# Side-chain substitutions in a minibinder against a Reinekea lipoprotein carrier

The starting design is a three-helix minibinder of 71 residues that lies against the strands and loops of its target, the outer-membrane lipoprotein carrier protein from Reinekea. All structures and binding changes described here are computational predictions, not experimental observations.

Target sequence: MRNNLLTQLLLTSQILWLGTNVWADDAARQQLIERLEAPTTLSANFEQRTFSESQNSVTLSTGLMRIAKPMRFAWQVFEPFEQQVISDGETLWVFDPDLEQATYQPVGSSVQQSPAMILSQPRQVLTQQYDVLEASTDALVVYRLFPLDTNSVFSELTLTFKQNLIAEIRILDSLGQQTLINLTDVVANAPLDDALFSFNPPPGTDMFEQM

Starting binder: MSRADRTPEQEERQREIRREYYARARVLINERGFSIGEAFQEILREAIESGASAETQNVALTEKSPALAYF

This is the structural model for those sequences.
């Protein structure tokens, strides 16, 4: 009797696995979209560790992220080098205050695959740019994302949720470097001032437009 | 290494490396049509392939990593 139940579960799982590659991907993608669309705003502290295979070393960056849908985000890096990445939904700015240099571009051009775009415009990005698989464990809800573009700078992303909030982003890049972004103090749906997503370059900033 | 742990000499050296990489990124964007993320990925690839010092490669990785490579 127990062997028949295990055999039946294995057959059902194999049939679903074999016959539902599109269905399983569609279901996982839709679940992830719904989880990411539920908050209208997000804020969190981040700690980012990048593991360098070439140097057998780890670099650490820290900062603050804020997101307001659609396509508005502010990524402020505190350590090791200050940097601001700000989108108002139209223009993306990358500012290095120490170097007094800024780069700007339309937000909808070359950044469609990024984690910030996944978080700020999930339906469009996950539908157009990624295959999605659910990889949940008993303890954690987990999704693996595979870029459809074989020339992407990313090979794979993994999103982990705790208590229905994004908690971790793992990135494997096309050079084999692995990045783990841990999100703490995650707050959903708090009001955020629109000024947070507006960037005005300080006087004397060397500006470069990426078209 | 956090800013509090760096000497002024280390700060200046790392700033010079960052300035050179930012200039290189602009060339890659202008001449090869790269995104910012693609430019810093190529910069990291070049640093690894050329056998640049550990400090130089870690600056490239750091510049690529948080804001530029993910946008």
């Amino acid at each position: 009797m127990r062997n028949n139940l295990l055999t039946q579960l294995l057959l059902t799982s194999q049939i679903l696995w074999l016959g539902t590659n599109v269905w399983a991907d569609d279901a996982a993608r839709q679940q992830l979209i719904e989880r990411l669309e539920a908050p209208t705003t997000l804020s969190a502290n981040f700690e980012q560790r990048t593991f360098s295979e070439s140097q057998n070393s780890v670099t650490l960056s820290t900062g603050l992220m804020r997101i307001a849908k659609p396509m508005r985000f502010a990524w402020q890096v505190f350590e090791p080098f200050e940097q601001q990445v700000i989108s108002d939904g139209e223009t993306l700015w990358v500012f290095d205050p120490d170097l007094e240099q800024a780069t700007y571009q339309p937000v909808g051009s070359s950044v469609q695959q990024s984690p910030a775009m996944i978080l700020s415009q999930p339906r469009q990005v996950l539908t157009q740019q990624y295959d999605v698989l659910e990889a949940s464990t008993d303890a954690l809800v987990v999704y693996r994302l595979f870029p459809l573009d074989t020339n992407s700078v990313f090979s794979e992303l993994t999103l982990t949720f705790k208590q229905n909030l994004i908690a971790e982003i793992r990135i494997l890049d096309s050079l084999g470097q692995q990045t783990l972004i841990n999100l703490t103090d995650v707050v959903a749906n708090a009001p955020l001032d629109d000024a947070l997503f507006s960037f005005n370059p300080p006087p004397g900033t060397d500006m470069f437009e990426q078209m | 290494m956090s800013r509090a742990d760096r000497t002024p000499e280390q700060e200046e050296r790392q700033r010079e490396i960052r300035r050179e990489y930012y200039a290189r990124a602009r060339v890659l964007i202008n001449e090869r049509g790269f995104s910012i993320g693609e430019a810093f990925q190529e910069i990291l690839r070049e640093a690894i392939e050329s056998g640049a010092s550990a400090e130089t490669q870690n600056v490239a990785l750091t510049e690529k990593s948080p804001a530029l490579a993910y946008f």

Helix 1 of the binder rests against target F81, L99 and F208, with arginines pairing with nearby aspartates. Helix 2 covers target L175, while helix 3 reaches target Q48, T50 and T59. Each mutant is compared with the template, the best design at that point.

## A to L at position 69

Replacing A with L at position 69 leaves predicted binding about the same. The alanine has no consistent partner, whereas the leucine touches target W75 and P115, and its backbone hydrogen bonds to target S114 and A116. These additions bring no clear advantage, so the template keeps alanine.

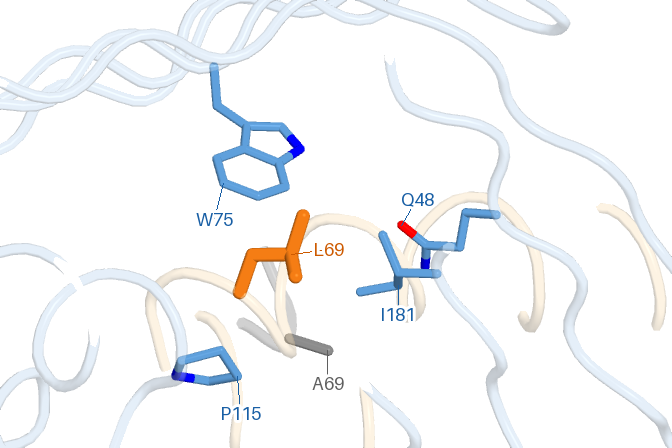
A to L at position 69 near target Q48, W75, P115 and I181, with the old binder laid onto the new pose (old side chain gray, new orange, target blue). Each close-up shows one of several predicted models, with close polar atoms joined by dashes; only those that persist from model to model count as bonds in the text.

## F to W at position 34

With W in place of F at position 34, predicted binding is essentially unchanged. This loop phenylalanine only grazes target Q210, and the tryptophan hydrogen bonds to it through the backbone. The larger ring apparently finds nothing to cover and is not retained.

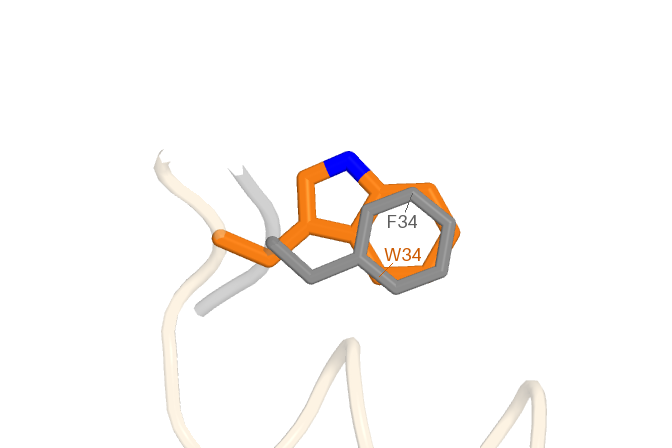
F to W at position 34, with no target residue close enough to be drawn.

## L to M at position 44

The L to M substitution at position 44 makes little difference to predicted binding. Both side chains reach from helix 2 to target L175, suggesting that either suits this nonpolar contact. Binder F71 also picks up target V111, but the template stays as it is.

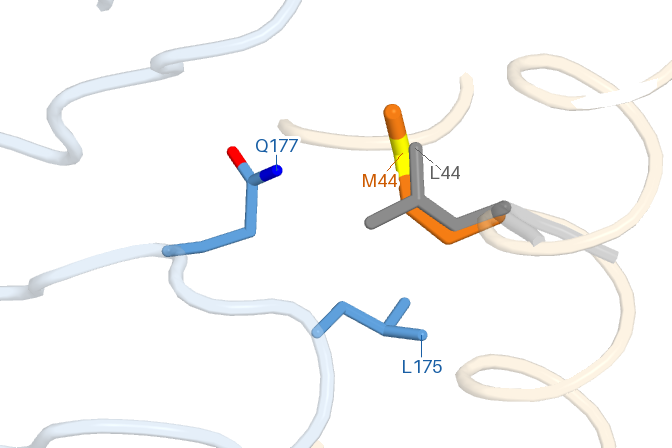
L to M at position 44, beside target L175 and Q177.

## Y to H at position 22

When Y becomes H at position 22, predicted binding is stronger. The helix 1 tyrosine only skims target V94 and Q101, while histidine settles against target L99. Binder R26 gains a hydrogen bond to target Q101, and binder Q41 and S65 gain contacts with target D173 and Q48, respectively, although binder R3, Q14 and R15 lose interactions. The smaller ring may let the binder seat more comfortably. This mutant becomes the template.

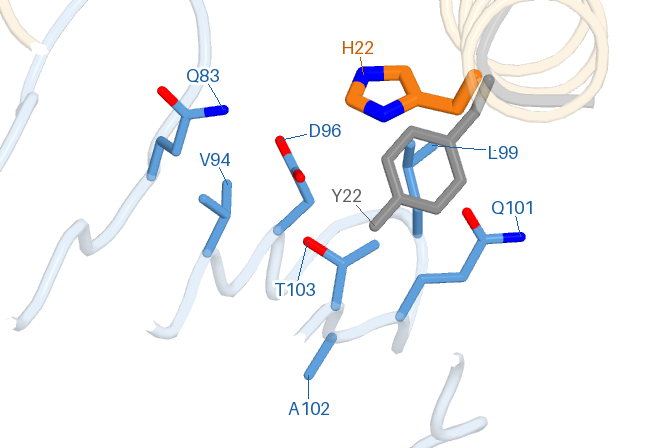
Y to H at position 22, with target V94, D96, L99 and Q101.

## L to Q at position 61

Predicted binding holds steady after the change from L to Q at position 61. The helix 3 leucine lies across target T50, S52 and T59. Glutamine keeps both threonines and trades the serine for a hydrogen bond to target Q177, probably an even exchange on this polar surface. Leucine stays.

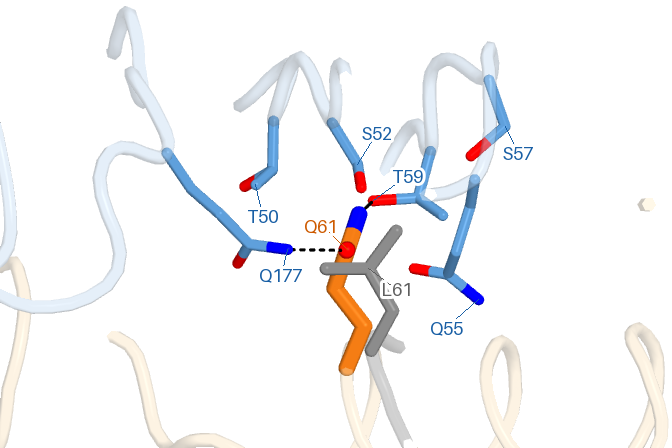
L to Q at position 61, among target T50, S52, T59 and Q177.

## S to N at position 65

Changing S to N at position 65 has no appreciable effect on predicted binding. Serine hydrogen bonds to target Q48 and T50, whereas asparagine turns to target Q83. Its helix 3 neighbours change partners too, with binder L68 leaving target F154 and I171 for V85. Gains and losses seem to cancel, and serine is kept.

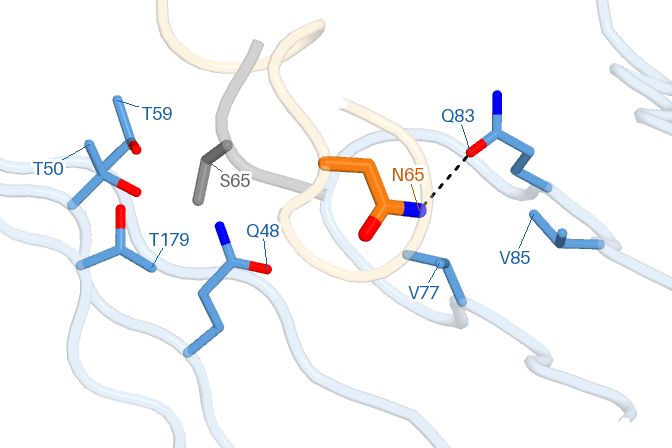
S to N at position 65, near target Q48, T50, Q83 and V85.

## I to R at position 48

The I to R mutant at position 48 is predicted to bind about as well as the template. Isoleucine, in helix 2, merely brushes target S54, while arginine hydrogen bonds to target S52 and Q177 and leans on Q55. Binder R45 and Q57 lose contacts, which may offset that gain. The substitution is set aside.

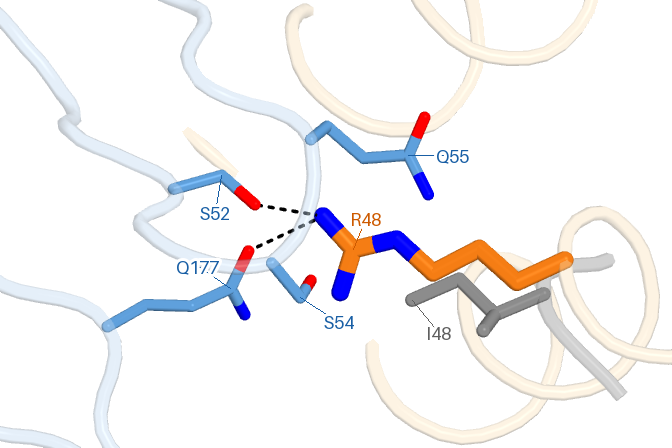
I to R at position 48, with target S52, S54, Q55 and Q177.

## L to Y at position 68

Exchanging L for Y at position 68 gives similar predicted binding. Leucine occupies a hydrophobic patch formed by target V153, F154 and I171, and tyrosine keeps the first two while reaching target D173. Binder Y70 loses its hydrogen bond to target Q83. The ring seems to fit without benefit, so leucine remains.

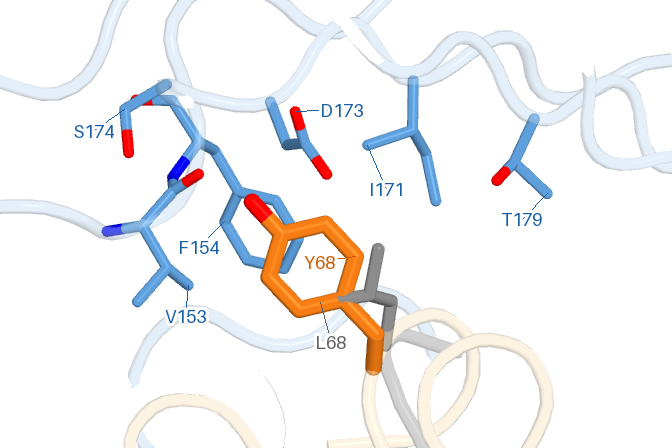
L to Y at position 68, beside target V153, F154, I171 and D173.

## Y to N at position 70

Predicted binding scarcely moves when Y is changed to N at position 70. Asparagine lacks the tyrosine's hydrogen bond to target Q83, but still meets target W75 and V85 and keeps the backbone bond to target S114. The ring therefore appears dispensable, though the template retains it.

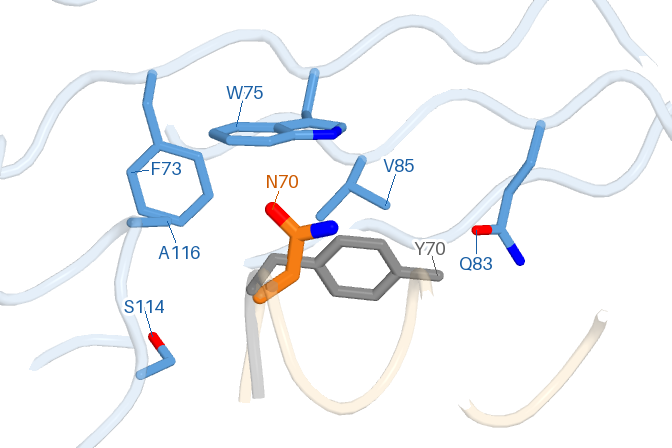
Y to N at position 70, near target W75, Q83, V85 and S114.

## L to R at position 68

The L to R substitution at position 68 is about neutral for predicted binding. Arginine abandons target V153, F154 and I171 for a salt bridge with target D96. Binder Y70 now touches target F154, which may help compensate. The template is unaltered.

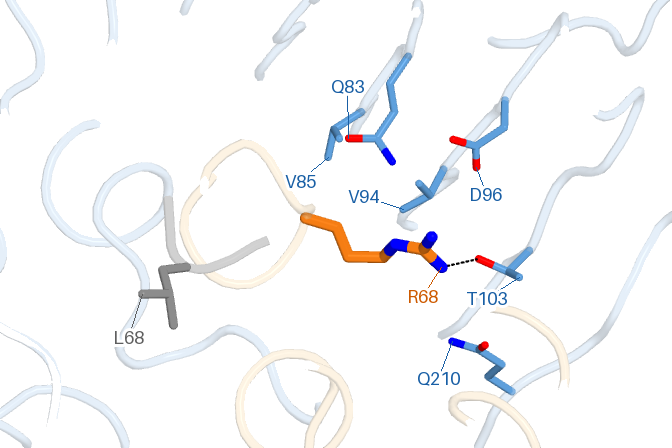
L to R at position 68 near target Q83, V85, V94 and D96, with the old binder laid onto the new pose.

## F to A at position 71

Replacing F with A at position 71 makes predicted binding stronger. In the template, this terminal phenylalanine rests on target L92, V94 and V111, while alanine has only marginal contact with target S110, V111 and S114. Binder S35 and I36, however, now reach target S110 and Q105, respectively. Removing the ring may let the start of helix 2 approach the target. A71 joins H22 in the template.

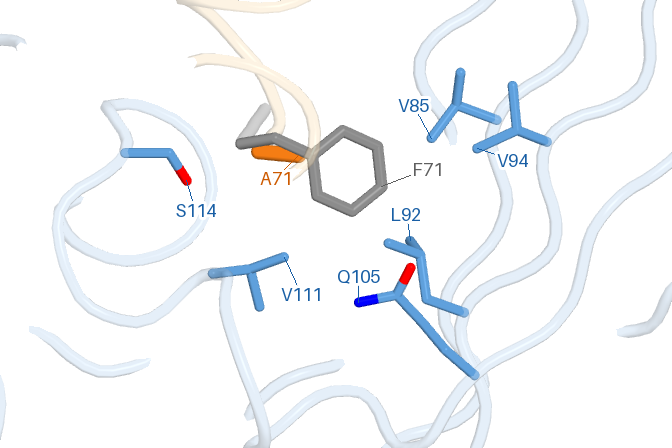
F to A at position 71, with target L92, V94, Q105, V111 and S114.

## E to I at position 38

With E changed to I at position 38, predicted binding is comparable to the template's. Both helix 2 residues touch target V153, and the mutant loses the contact between binder S35 and target S110. A more hydrophobic partner for the valine offers no evident gain, so glutamate stays.

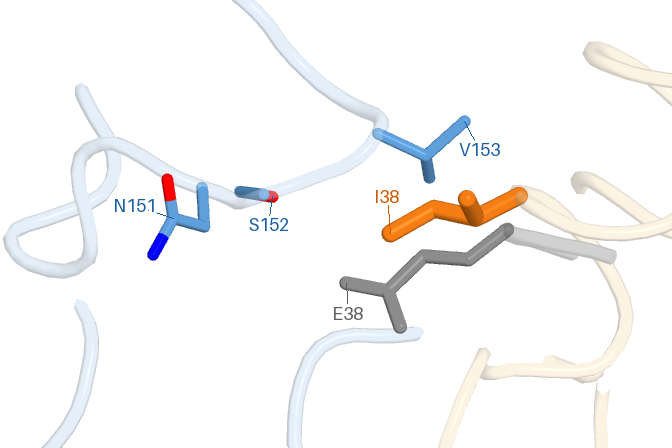
E to I at position 38, beside target N151, S152 and V153.

## H to R at position 22

Predicted binding is neither clearly stronger nor weaker for H to R at position 22. Arginine exchanges the histidine's contact with target L99 for a salt bridge to target D96, and binder E63 no longer sits near that like charge. Binder R3 and S35 lose their links to target D98 and S110, perhaps balancing the improved electrostatics. Histidine is retained.

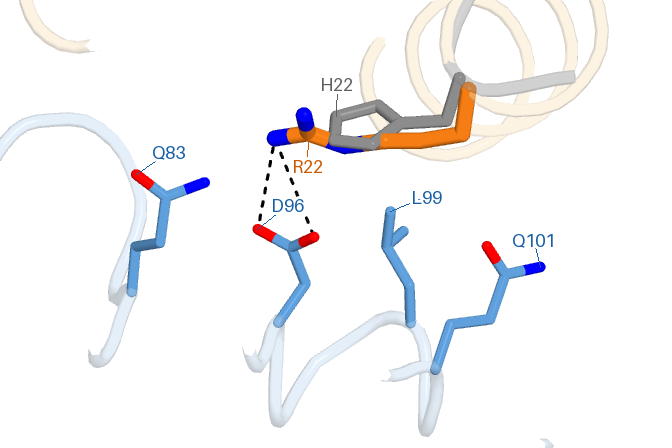
H to R at position 22, among target Q83, D96, L99 and Q101.

## L to I at position 61

Changing L to I at position 61 leaves predicted binding much as it is. Isoleucine keeps target T50 but swaps target S52 and T59 for Q55, while binder T62 takes over the contact with target T59. This surface seems tolerant of side-chain shape, and the template keeps leucine.

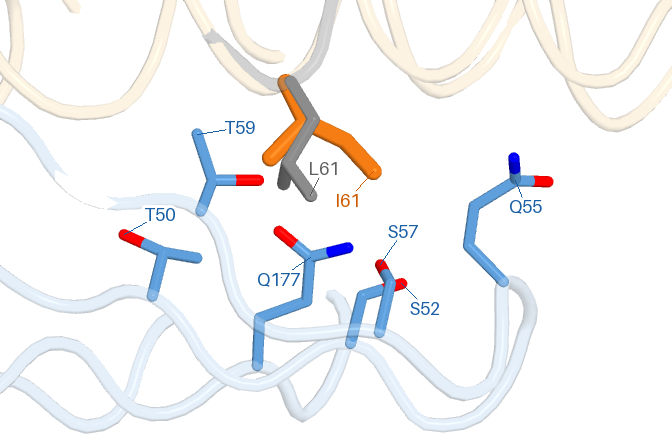
L to I at position 61, near target T50, S52, Q55 and T59.

## I to M at position 36

The I to M mutant at position 36 roughly matches the template in predicted binding. Isoleucine meets target Q105, whereas methionine extends to target V94, and binder S35 loses target S110. The new nonpolar contact may simply replace those lost, and the substitution is not adopted.

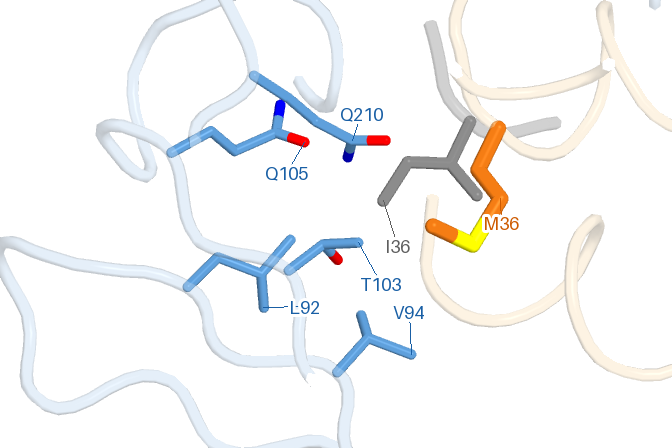
I to M at position 36, with target L92, V94, T103 and Q105.

## The resulting design

The best design carries Y to H at position 22 and F to A at position 71, and its predicted binding is far stronger than that of the starting design, with a confidently modelled interface.

Final binder: MSRADRTPEQEERQREIRREYHARARVLINERGFSIGEAFQEILREAIESGASAETQNVALTEKSPALAYA

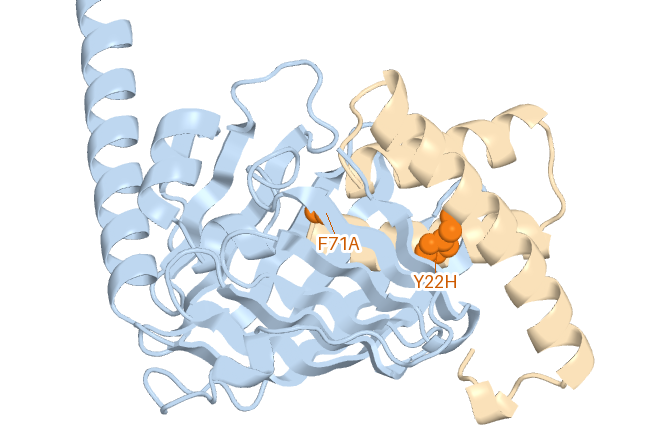
The whole final complex, with the target pale blue, the binder pale orange and side chains that differ from the start as orange spheres.

The predictions favor a binder that combines nonpolar contact with polar anchors. Binder R18 covers target F81 and L99 while pairing with D96, and binder R26 bridges target Q101 and F208. Binder Q41, L44 and R45 surround target L175. In helix 3, K64 pairs with target D173, while A69 and Y70 meet target W75 and supply backbone hydrogen bonds. Where these positions are never varied, their importance is inferred from structure alone.

The clearest preferences are histidine or arginine over tyrosine at position 22, near target D96 and L99, and a small alanine over phenylalanine at position 71. Position 44 accepts leucine or methionine, position 65 accepts serine or asparagine, and positions 61 and 68 tolerate both polar and nonpolar side chains. The predictions argue against the original bulky rings at 22 and 71, and against enlarging a side chain merely to add contacts, since gains in one place often come with losses in another.